# Designing a nanobody against UPF0235 protein DRI91_05080

The target is UPF0235 protein DRI91_05080 from an Aquificota bacterium.

Target sequence: MVSWYREGNRGTIIKVKVIPRSSKPGVQGVEGEYLKVRLKSPPVEGKANRELVEVLAKVLGVSKGQVEIIRGVKGRVKEVMLSGVRPEELEDLA

Starting nanobody, numbered sequentially along the chain: EVQLVESGGGVVQPGGSLRLSCVASRITSRLRIMAWYRQTPGNQRDWLATIRRRGRTKYADSVKGRFTVSRDNAKNTVYLQMNSLRPEDTALYYCRDLIPDYWGQGTLVTVSS

The predicted pose of the binder on its target:
């Protein structure tokens, strides 16, 4: 079984695929190995990354400081650390 | 496309109770994280409660102890049980699906003697 998340040192790491410039932004659900997230922002690194952090924090009910992009900052496929989020809390996203 | 339909609103006396329902279409829905909001004229929508797919809940302080959110996943339905209603609870009540972020059309609750 291929998993879209794994446990990390202080939380859970998720694999995210970002779809920028979307008229219907939001978390779409898990597709394959990735959580699919549509963003309104253009694929300019700072804007899309900031929106991704905001969207995930809202959906998970955590602060922005608990959400950190740890890999793929420049790409559409990213790994995101979710501090203080347990794997069972991610089942709502699948 | 998910469509959310709220129902159960109406007129009730202070101290009374109402149960709101929010039903989602089946086409693409997996009700994962749902929330209830309310809106009075001239104001933004206020968050009231959130319920996750496995039943974990969170409430705004203003309704904690009086309102209970629950869900029936087999029916794609989320409920808001409102007890000890007060005139200030008069509002248009909305359900919201946080994934992929849709709103219902609202159901009106009026609390008056």
């Amino acid at each position: 079984m291929v998993s879209w998340y794994r446990e990390g040192n202080r939380g859970t790491i998720i694999k995210v695929k970002v779809i920028p410039r979307s008229s219907k932004p939001g978390v779409q659900g898990v597709e394959g190995e990735y959580l699919k997230v549509r963003l309104k922002s253009p694929p300019v690194e700072g804007k899309a990354n900031r929106e991704l952090v905001e969207v995930l924090a809202k959906v998970l009910g955590v602060s922005k400081g608990q959400v950190e992009i740890i890999r793929g900052v420049k790409g559409r496929v990213k790994e995101v650390m979710l501090s203080g989020v347990r794997p069972e809390e991610l089942e709502d996203l699948a | 496309e998910v469509q959310l339909v709220e129902s159960g609103g109406g007129v009730v006396q202070p101290g009374g109770s109402l149960r709101l329902s929010c039903v989602a279409s089946r086409i693409t829905s997996r009700l994962r994280i749902m929330a209830w909001y309310r809106q009075t004229p001239g104001n933004q929508r206020d968050w009231l409660a959130t319920i996750r797919r496995r039943g974990r809940t969170k409430y705004a302080d203003s309704v904690k102890g009086r309102f209970t959110v629950s869900r029936d996943n087999a029916k794609n339905t989320v409920y808001l049980q409102m007890n000890s209603l007060r005139p200030e609870d008069t509002a248009l009540y909305y359900c919201r699906d946080l994934i992929p972020d849709y709103w219902g059309q609202g159901t009106l609750v009026t609390v008056s003697s």

All structures and outcomes here are computed predictions, not laboratory measurements.

## 1. Variant R54W

Replacing the binder's CDR2 residue Arg54 with tryptophan leaves computed binding about the same. The starting design has no reliable placement on the target, and trading this positive charge for an aromatic ring does not supply one. The starting sequence remains the best design so far.

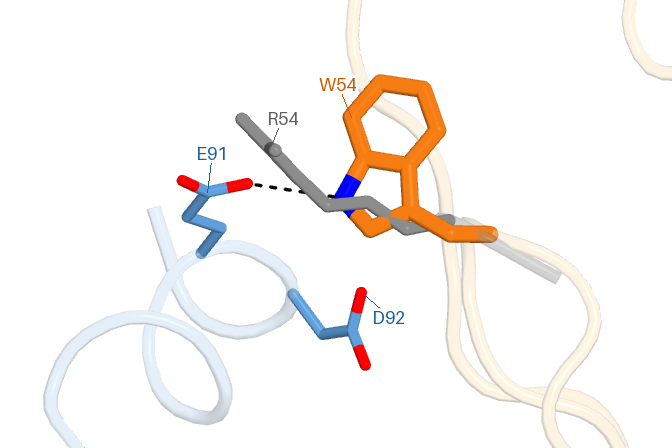
R54W beside target Glu91 and Asp92, with the old side chain gray, the new one orange and target residues blue. Here and below, any dashes link polar atoms that lie close in one sampled model; the text goes by what most predictions agree on, which may be fewer bonds.

## 2. Variant I33V, R52T, R54W

Combining I33V in CDR1 with R52T and R54W in CDR2 outperforms the starting design in silico. A defined complex appears: binder Val33 rests against target Val59, binder Thr52 against target Leu60, and binder Trp54 along target Glu88, Glu89 and Asp92.

Smaller side chains at 33 and 52 may let the binder approach the target's hydrophobic helix residues. Tryptophan alone was insufficient, but the individual contributions cannot be separated. All three changes are carried forward.

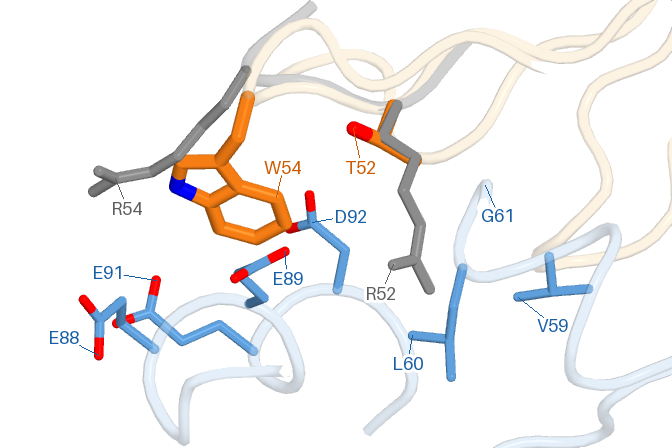
R52T and R54W near target Leu60, Glu88, Glu89 and Asp92, with the old binder laid onto the new pose.

## 3. Variant R53T, I99T

With R53T in CDR2 and I99T in CDR3, computed binding goes down sharply. Binder Arg53 had formed salt bridges with target Glu91 and Asp92, while binder Ile99 lay against target Val27, Val59 and Leu93. Threonine offers neither arginine's charge nor as much nonpolar surface as isoleucine, so either loss could explain why the binder no longer docks convincingly. Both changes are dropped.

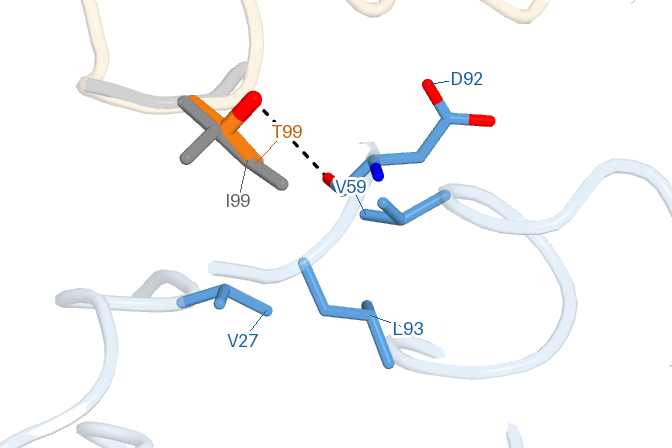
I99T with target Val27, Val59, Asp92 and Leu93.

## 4. Variant R32N, K58D

The predicted effect of the binder changes R32N and K58D is negative. Binder Arg32 had hydrogen-bonded to the backbone of target Asp92 and Ala94. Binder Lys58 had bonded to the backbone of target Val62 and touched target Ala57, Lys58 and Gly61.

The placement now becomes uncertain. Shorter side chains, or less positive charge facing a partly acidic site, may be responsible. Neither change is kept.

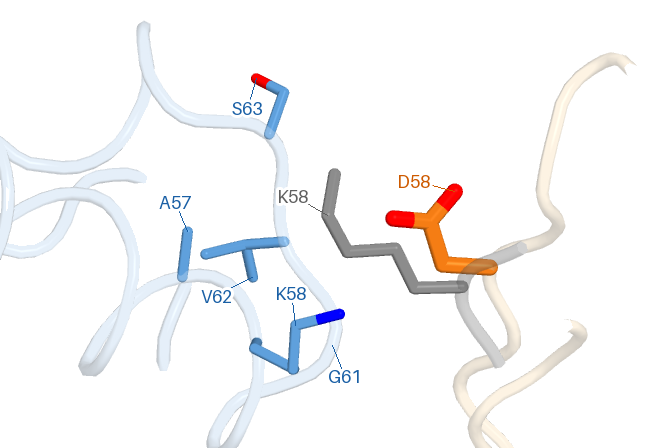
Binder K58D beside target Ala57, Lys58, Gly61 and Val62.

## 5. Variant R32Y, V33Y

Two CDR1 tyrosines, R32Y and V33Y, make the binder underperform by a wide margin in silico. No dependable complex remains to show the contacts that binder Arg32 made with target Asp92 and Ala94, or binder Val33 with target Val59. Rings may be too bulky for this close approach, and the pair is discarded.

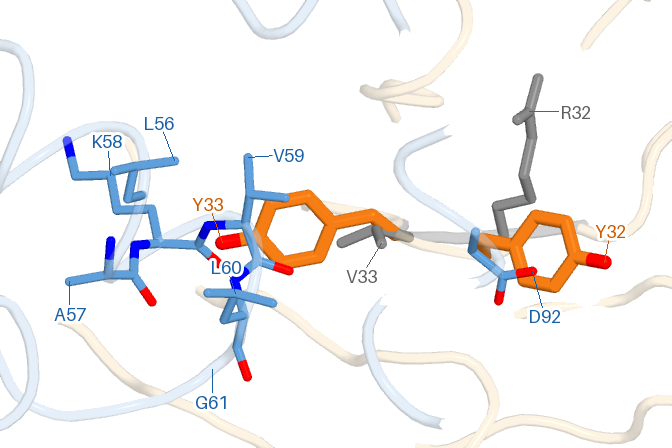
R32Y and V33Y near target Val59, Leu60 and Asp92, with the variant laid onto the earlier design's pose.

## 6. Variant R32E, T50F, W54R

Computed binding falls steeply with R32E, T50F and W54R, and the binder loses its defined position. Binder Glu32 would face a like charge in target Asp92. Binder Phe50 lacks the hydroxyl with which threonine can bond to the backbone of target Lys58, and binder Arg54 removes the ring that covered the target's acidic helix. Any of these could contribute, and none is retained.

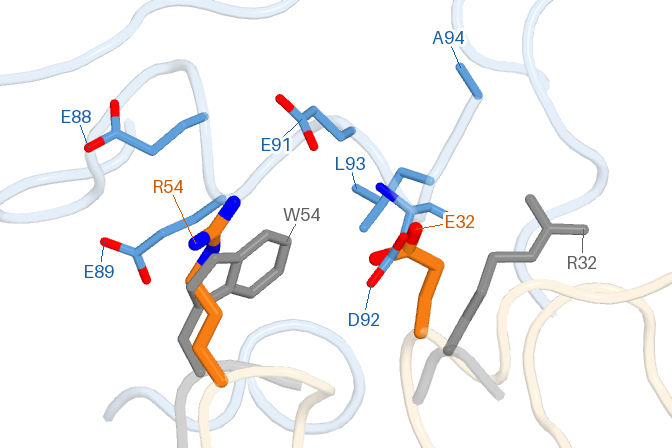
W54R and R32E near target Glu88, Glu89 and Asp92, with the variant laid onto the earlier design's pose.

## 7. Variant K58N

On its own, the binder change K58N has a positive predicted effect. Asn58 keeps the hydrogen bond to the backbone of target Val62 and the contact with target Gly61, while giving up target Ala57 and Lys58. A compact, neutral amide plausibly does the useful work without placing a positive charge beside the target's lysine. This becomes the best design so far.

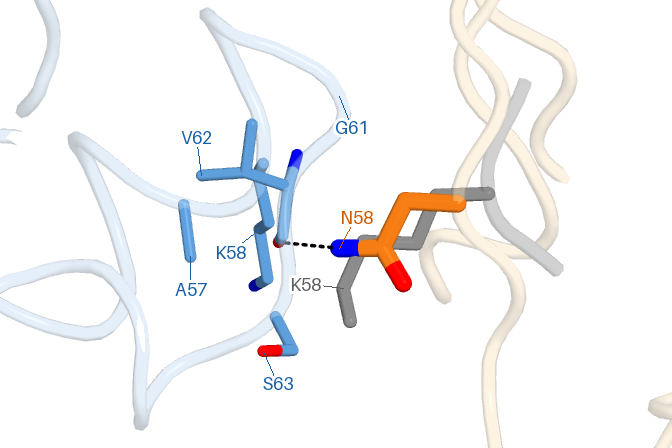
Binder K58N with target Ala57, Lys58, Gly61 and Val62.

## 8. Variant T52F, W54N

The CDR2 pair T52F and W54N greatly underperforms in silico. Binder Thr52 had fitted against target Leu60, and binder Trp54 against target Glu88, Glu89 and Asp92, but now no clear binding mode emerges. Crowding at 52, lost surface at 54, or both may be the cause. The pair is set aside.

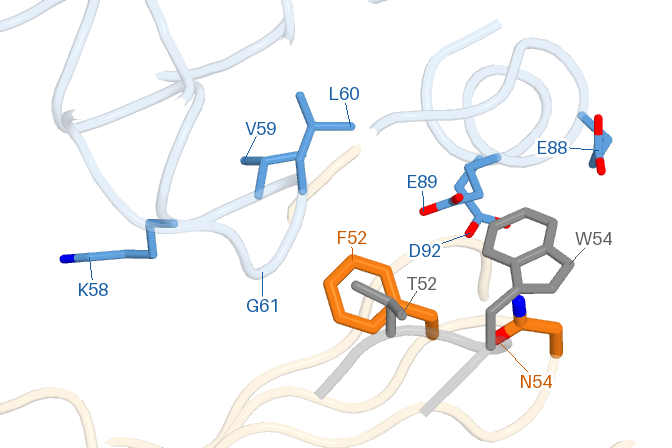
T52F and W54N near target Leu60, Glu88, Glu89 and Asp92.

## 9. Variant T50I, R56N, D101F

Together, T50I, R56N and D101F have a strongly negative predicted effect. Binder Thr50 and Arg56 had bonded to the target backbone at Lys58 and Gly84, respectively. Salt bridges had joined binder Arg56 to target Glu89, and binder Asp101 to target Lys24. Removing so much polar complementarity probably explains why the complex becomes uncertain. The best design so far stands.

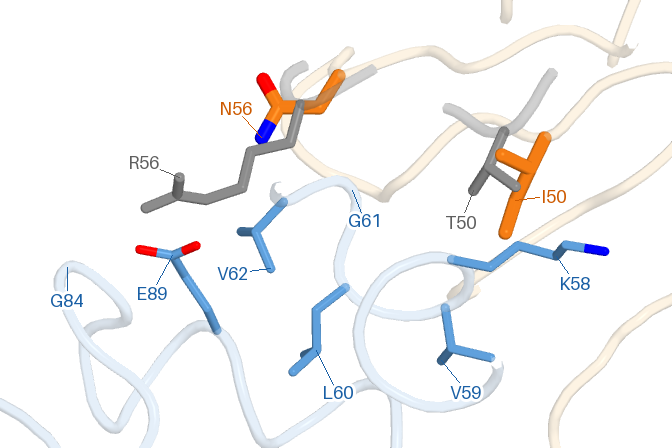
R56N and T50I with target Lys58, Val62, Gly84 and Glu89.

## 10. Variant D101E

Lengthening a CDR3 acid through D101E makes essentially no difference to computed binding. Binder Glu101 still touches target Lys24 but loses the salt bridge that aspartate made, suggesting that this particular bridge contributes little. The binder keeps Asp101.

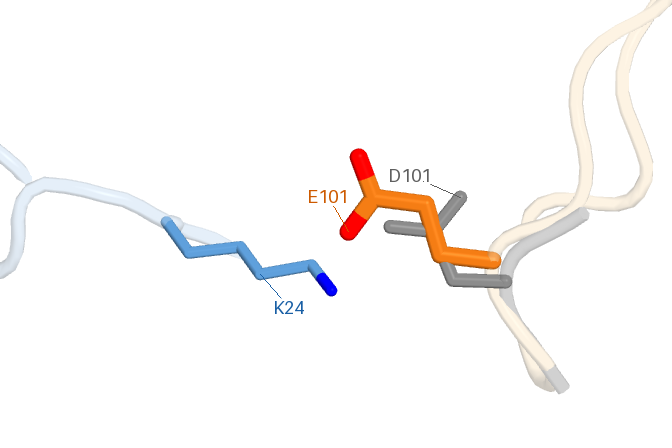
D101E beside target Lys24.

## 11. Variant R32I, L98T

With R32I and L98T, computed binding drops substantially. Binder Ile32 still meets target Asp92 but loses arginine's backbone hydrogen bonds. Binder residue 98 exchanges a glancing contact with target Val59 for one with Val27.

Elsewhere, binder Thr52 leaves target Leu60, binder Arg53 loses its bridge to target Glu91, and binder Asp101 stops resting against target Lys24. These scattered losses appear to outweigh a new hydrogen bond from binder Trp54 to target Asp92. Neither change is kept.

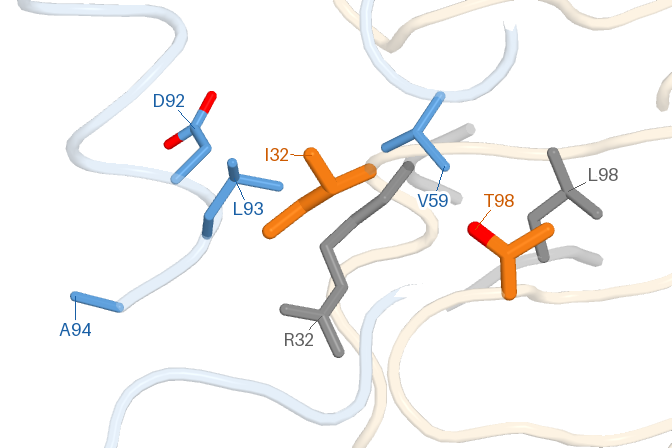
R32I and L98T near target Val59, Asp92 and Ala94.

## 12. Variant R32H, T57D, N58L

The combination R32H, T57D and N58L performs about level with the best design so far in silico. Binder His32 touches target Asp92 without arginine's backbone bonds, and binder Asp57, like threonine, only grazes target Gly61. Binder Leu58 lies against target Gly61 and Val62, replacing a hydrogen bond with nonpolar contact. Gains and losses may cancel, and the changes are not adopted.

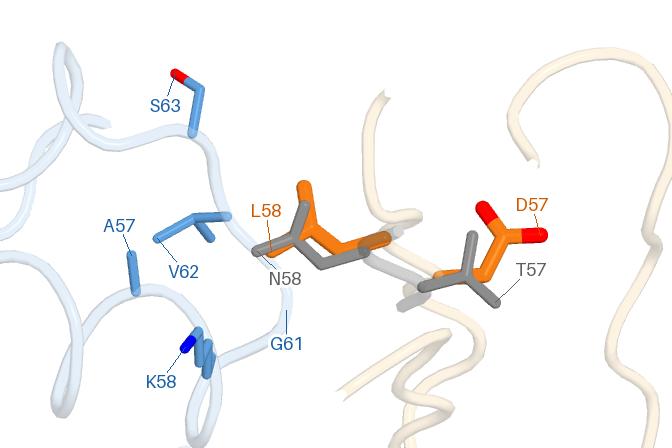
N58L and T57D beside target Lys58, Gly61 and Val62.

## 13. Variant T52V, R56H

The predicted effect of T52V with R56H is markedly negative. Binder Val52 preserves the contact with target Leu60. Binder His56 hydrogen-bonds to target Glu89, but gives up arginine's salt bridge there, its bond to the target Gly84 backbone and its contact with target Val62. This suggests a need for arginine's reach and charge, although neither change is isolated. Both are dropped.

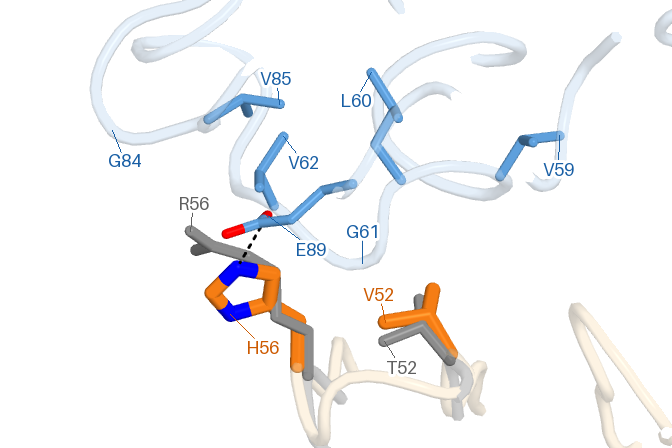
R56H and T52V with target Leu60, Val62, Gly84 and Glu89.

## 14. Variant R32H

Taken alone, R32H lowers computed binding. Binder His32 stays against target Asp92 but no longer bonds to the backbone of target Asp92 and Ala94, perhaps because histidine is shorter and mostly uncharged. This suggests that T57D, N58L or both offset a cost in variant 12. Arg32 stays in the binder.

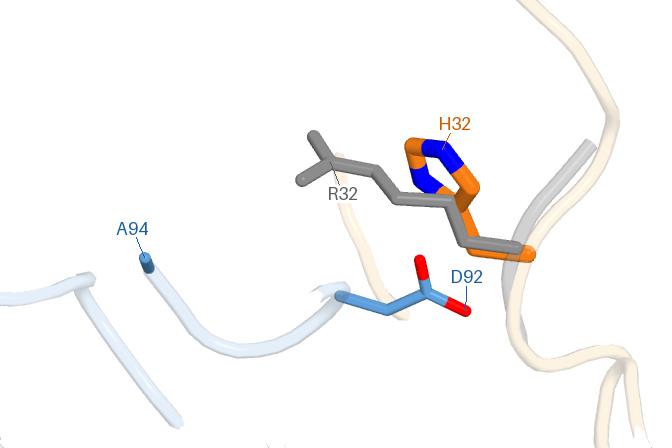
R32H beside target Asp92 and Ala94.

## 15. Variant R30I, R32K

The CDR1 changes R30I and R32K outperform the best design so far in silico. Binder Arg30's salt bridges to target Glu91 and Asp92 disappear, and Ile30 finds no lasting partner. Binder Lys32 retains a positive charge against target Asp92, without the backbone bonds.

New hydrogen bonds join binder Gln44, in the framework, to target Lys40, and binder Trp54 to target Asp92, replacing its packing there. Binder Thr52 leaves target Leu60, and binder Arg53 loses its bridge to target Glu91. These mixed contacts do not clearly explain the gain. Both changes are carried forward.

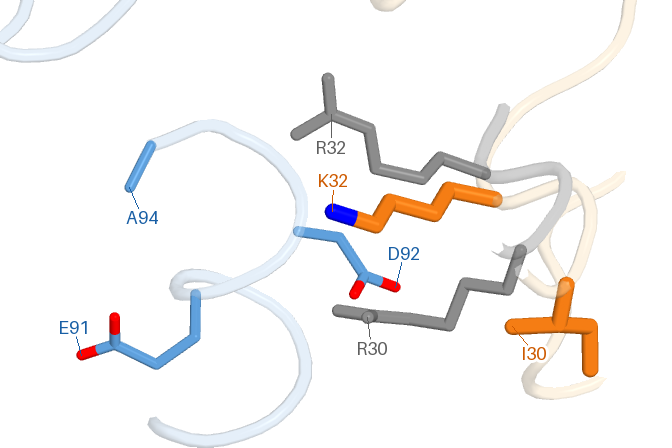
R32K and R30I near target Glu91, Asp92 and Ala94.

## 16. Variant V33I, W54R

Restoring two starting residues through V33I and W54R sends computed binding down. Binder Ile33 touches target Asp92 as well as Val59. Binder Arg54 and Arg53 both gain salt bridges to target Glu91, but tryptophan's contacts with target Glu89 and Asp92 vanish, and binder Arg56 no longer lies against Glu89. Fit seems to matter more here than extra charge pairs. The reversions are discarded.

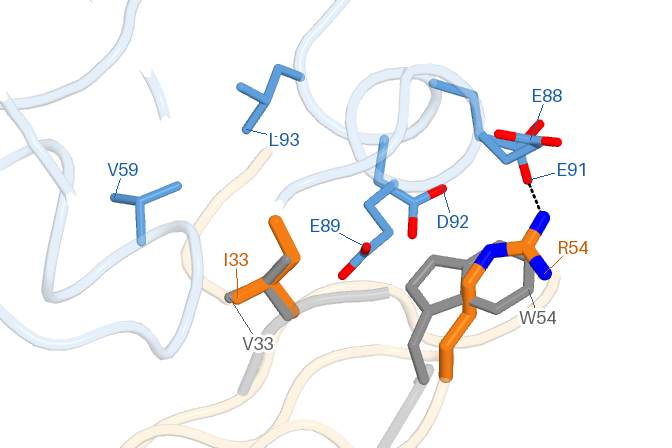
W54R and V33I with target Val59, Glu89, Glu91 and Asp92.

## 17. Variant V33W

The single change V33W underperforms heavily in silico. Binder Val33 had nestled against target Val59, whereas tryptophan leaves no trustworthy docking arrangement. Limited space is the likely reason, consistent with the variants carrying tyrosine or isoleucine here. Valine is retained.

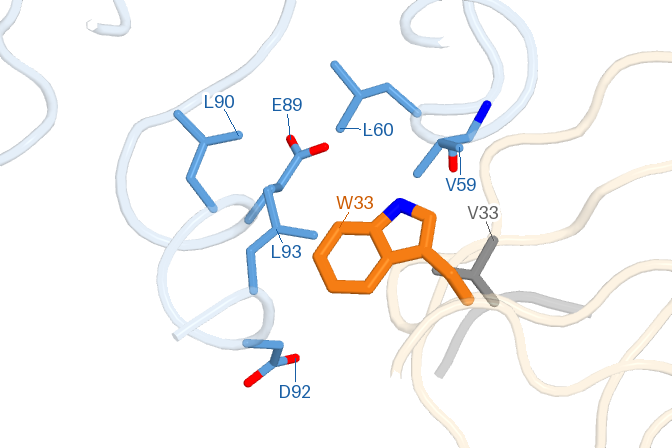
V33W near target Val59, Leu60, Asp92 and Leu93.

## 18. Variant P100K

Computed binding goes up with P100K in CDR3. Neither proline nor lysine touches the target consistently, so direct contacts do not explain the result. Freeing the loop's backbone or adding positive charge might help indirectly. The change is carried forward.

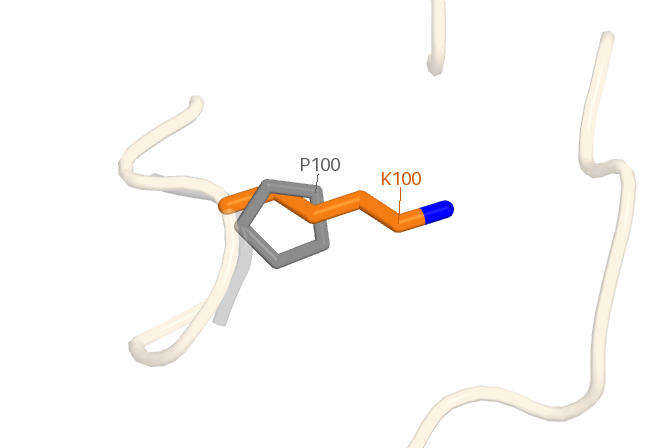
P100K, with no target residue close enough to be drawn.

## 19. Variant T50Q, T57H

For T50Q with T57H, the predicted effect is strongly negative. Binder Gln50 keeps threonine's contact and backbone bond with target Lys58, and binder His57 still just brushes target Gly61.

The differences lie nearby. Binder Trp54 loses its bond to target Asp92, and binder Arg56 and Asn58 lose packing against target Glu89 and Gly61, respectively, although binder Thr52 regains target Leu60. The larger side chains may displace CDR2, and neither is kept.

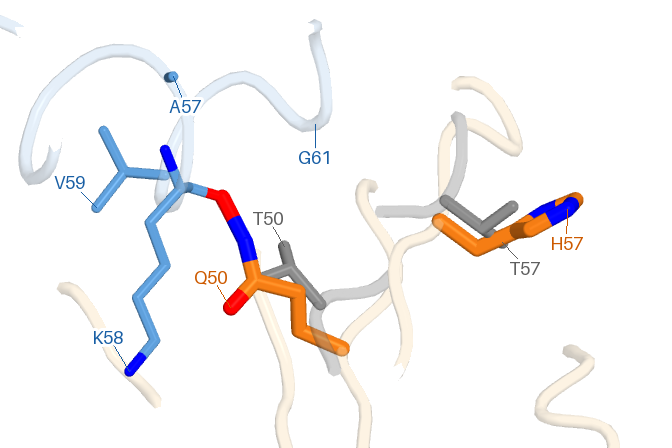
T50Q and T57H beside target Lys58, Val59 and Gly61.

## What this target wants from a binder

The best design overall is variant 18, carrying R30I, R32K, I33V, R52T, R54W, K58N and P100K. It far outperforms the start in silico, with a confidently predicted interface.

Final sequence: EVQLVESGGGVVQPGGSLRLSCVASRITSILKVMAWYRQTPGNQRDWLATITRWGRTNYADSVKGRFTVSRDNAKNTVYLQMNSLRPEDTALYYCRDLIKDYWGQGTLVTVSS

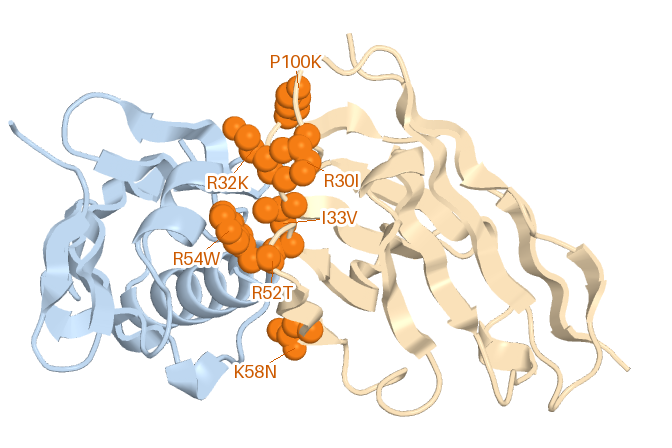
The final complex, with the target pale blue, the binder pale orange and side chains that differ from the start as orange spheres.

At the target's acidic helix, from Glu88 to Asp92, the predictions favor long, positive side chains at binder positions 32, 53 and 56, alongside tryptophan at 54. Against the target's hydrophobic Val59 and Leu93, they favor aliphatic binder residues: a small Val33, with Leu98 and Ile99. Compact polar side chains, binder Thr50 and Asn58, suit the target backbone at Lys58 and Val62.

Around this core, binder Trp47 rests on target Lys58, binder Gln44 bonds to target Lys40, and binder Asp101 pairs with target Arg38. Lysine is preferred to proline at binder position 100 despite having no steady contact.

The predictions argue against a bulky ring at binder position 33 and against losing the positive charge at 32. Less directly, since these changes came in combinations, they discourage enlarging binder residues 50 and 52 or replacing its arginines at 53 and 56. They favor a close fit over simply adding salt bridges.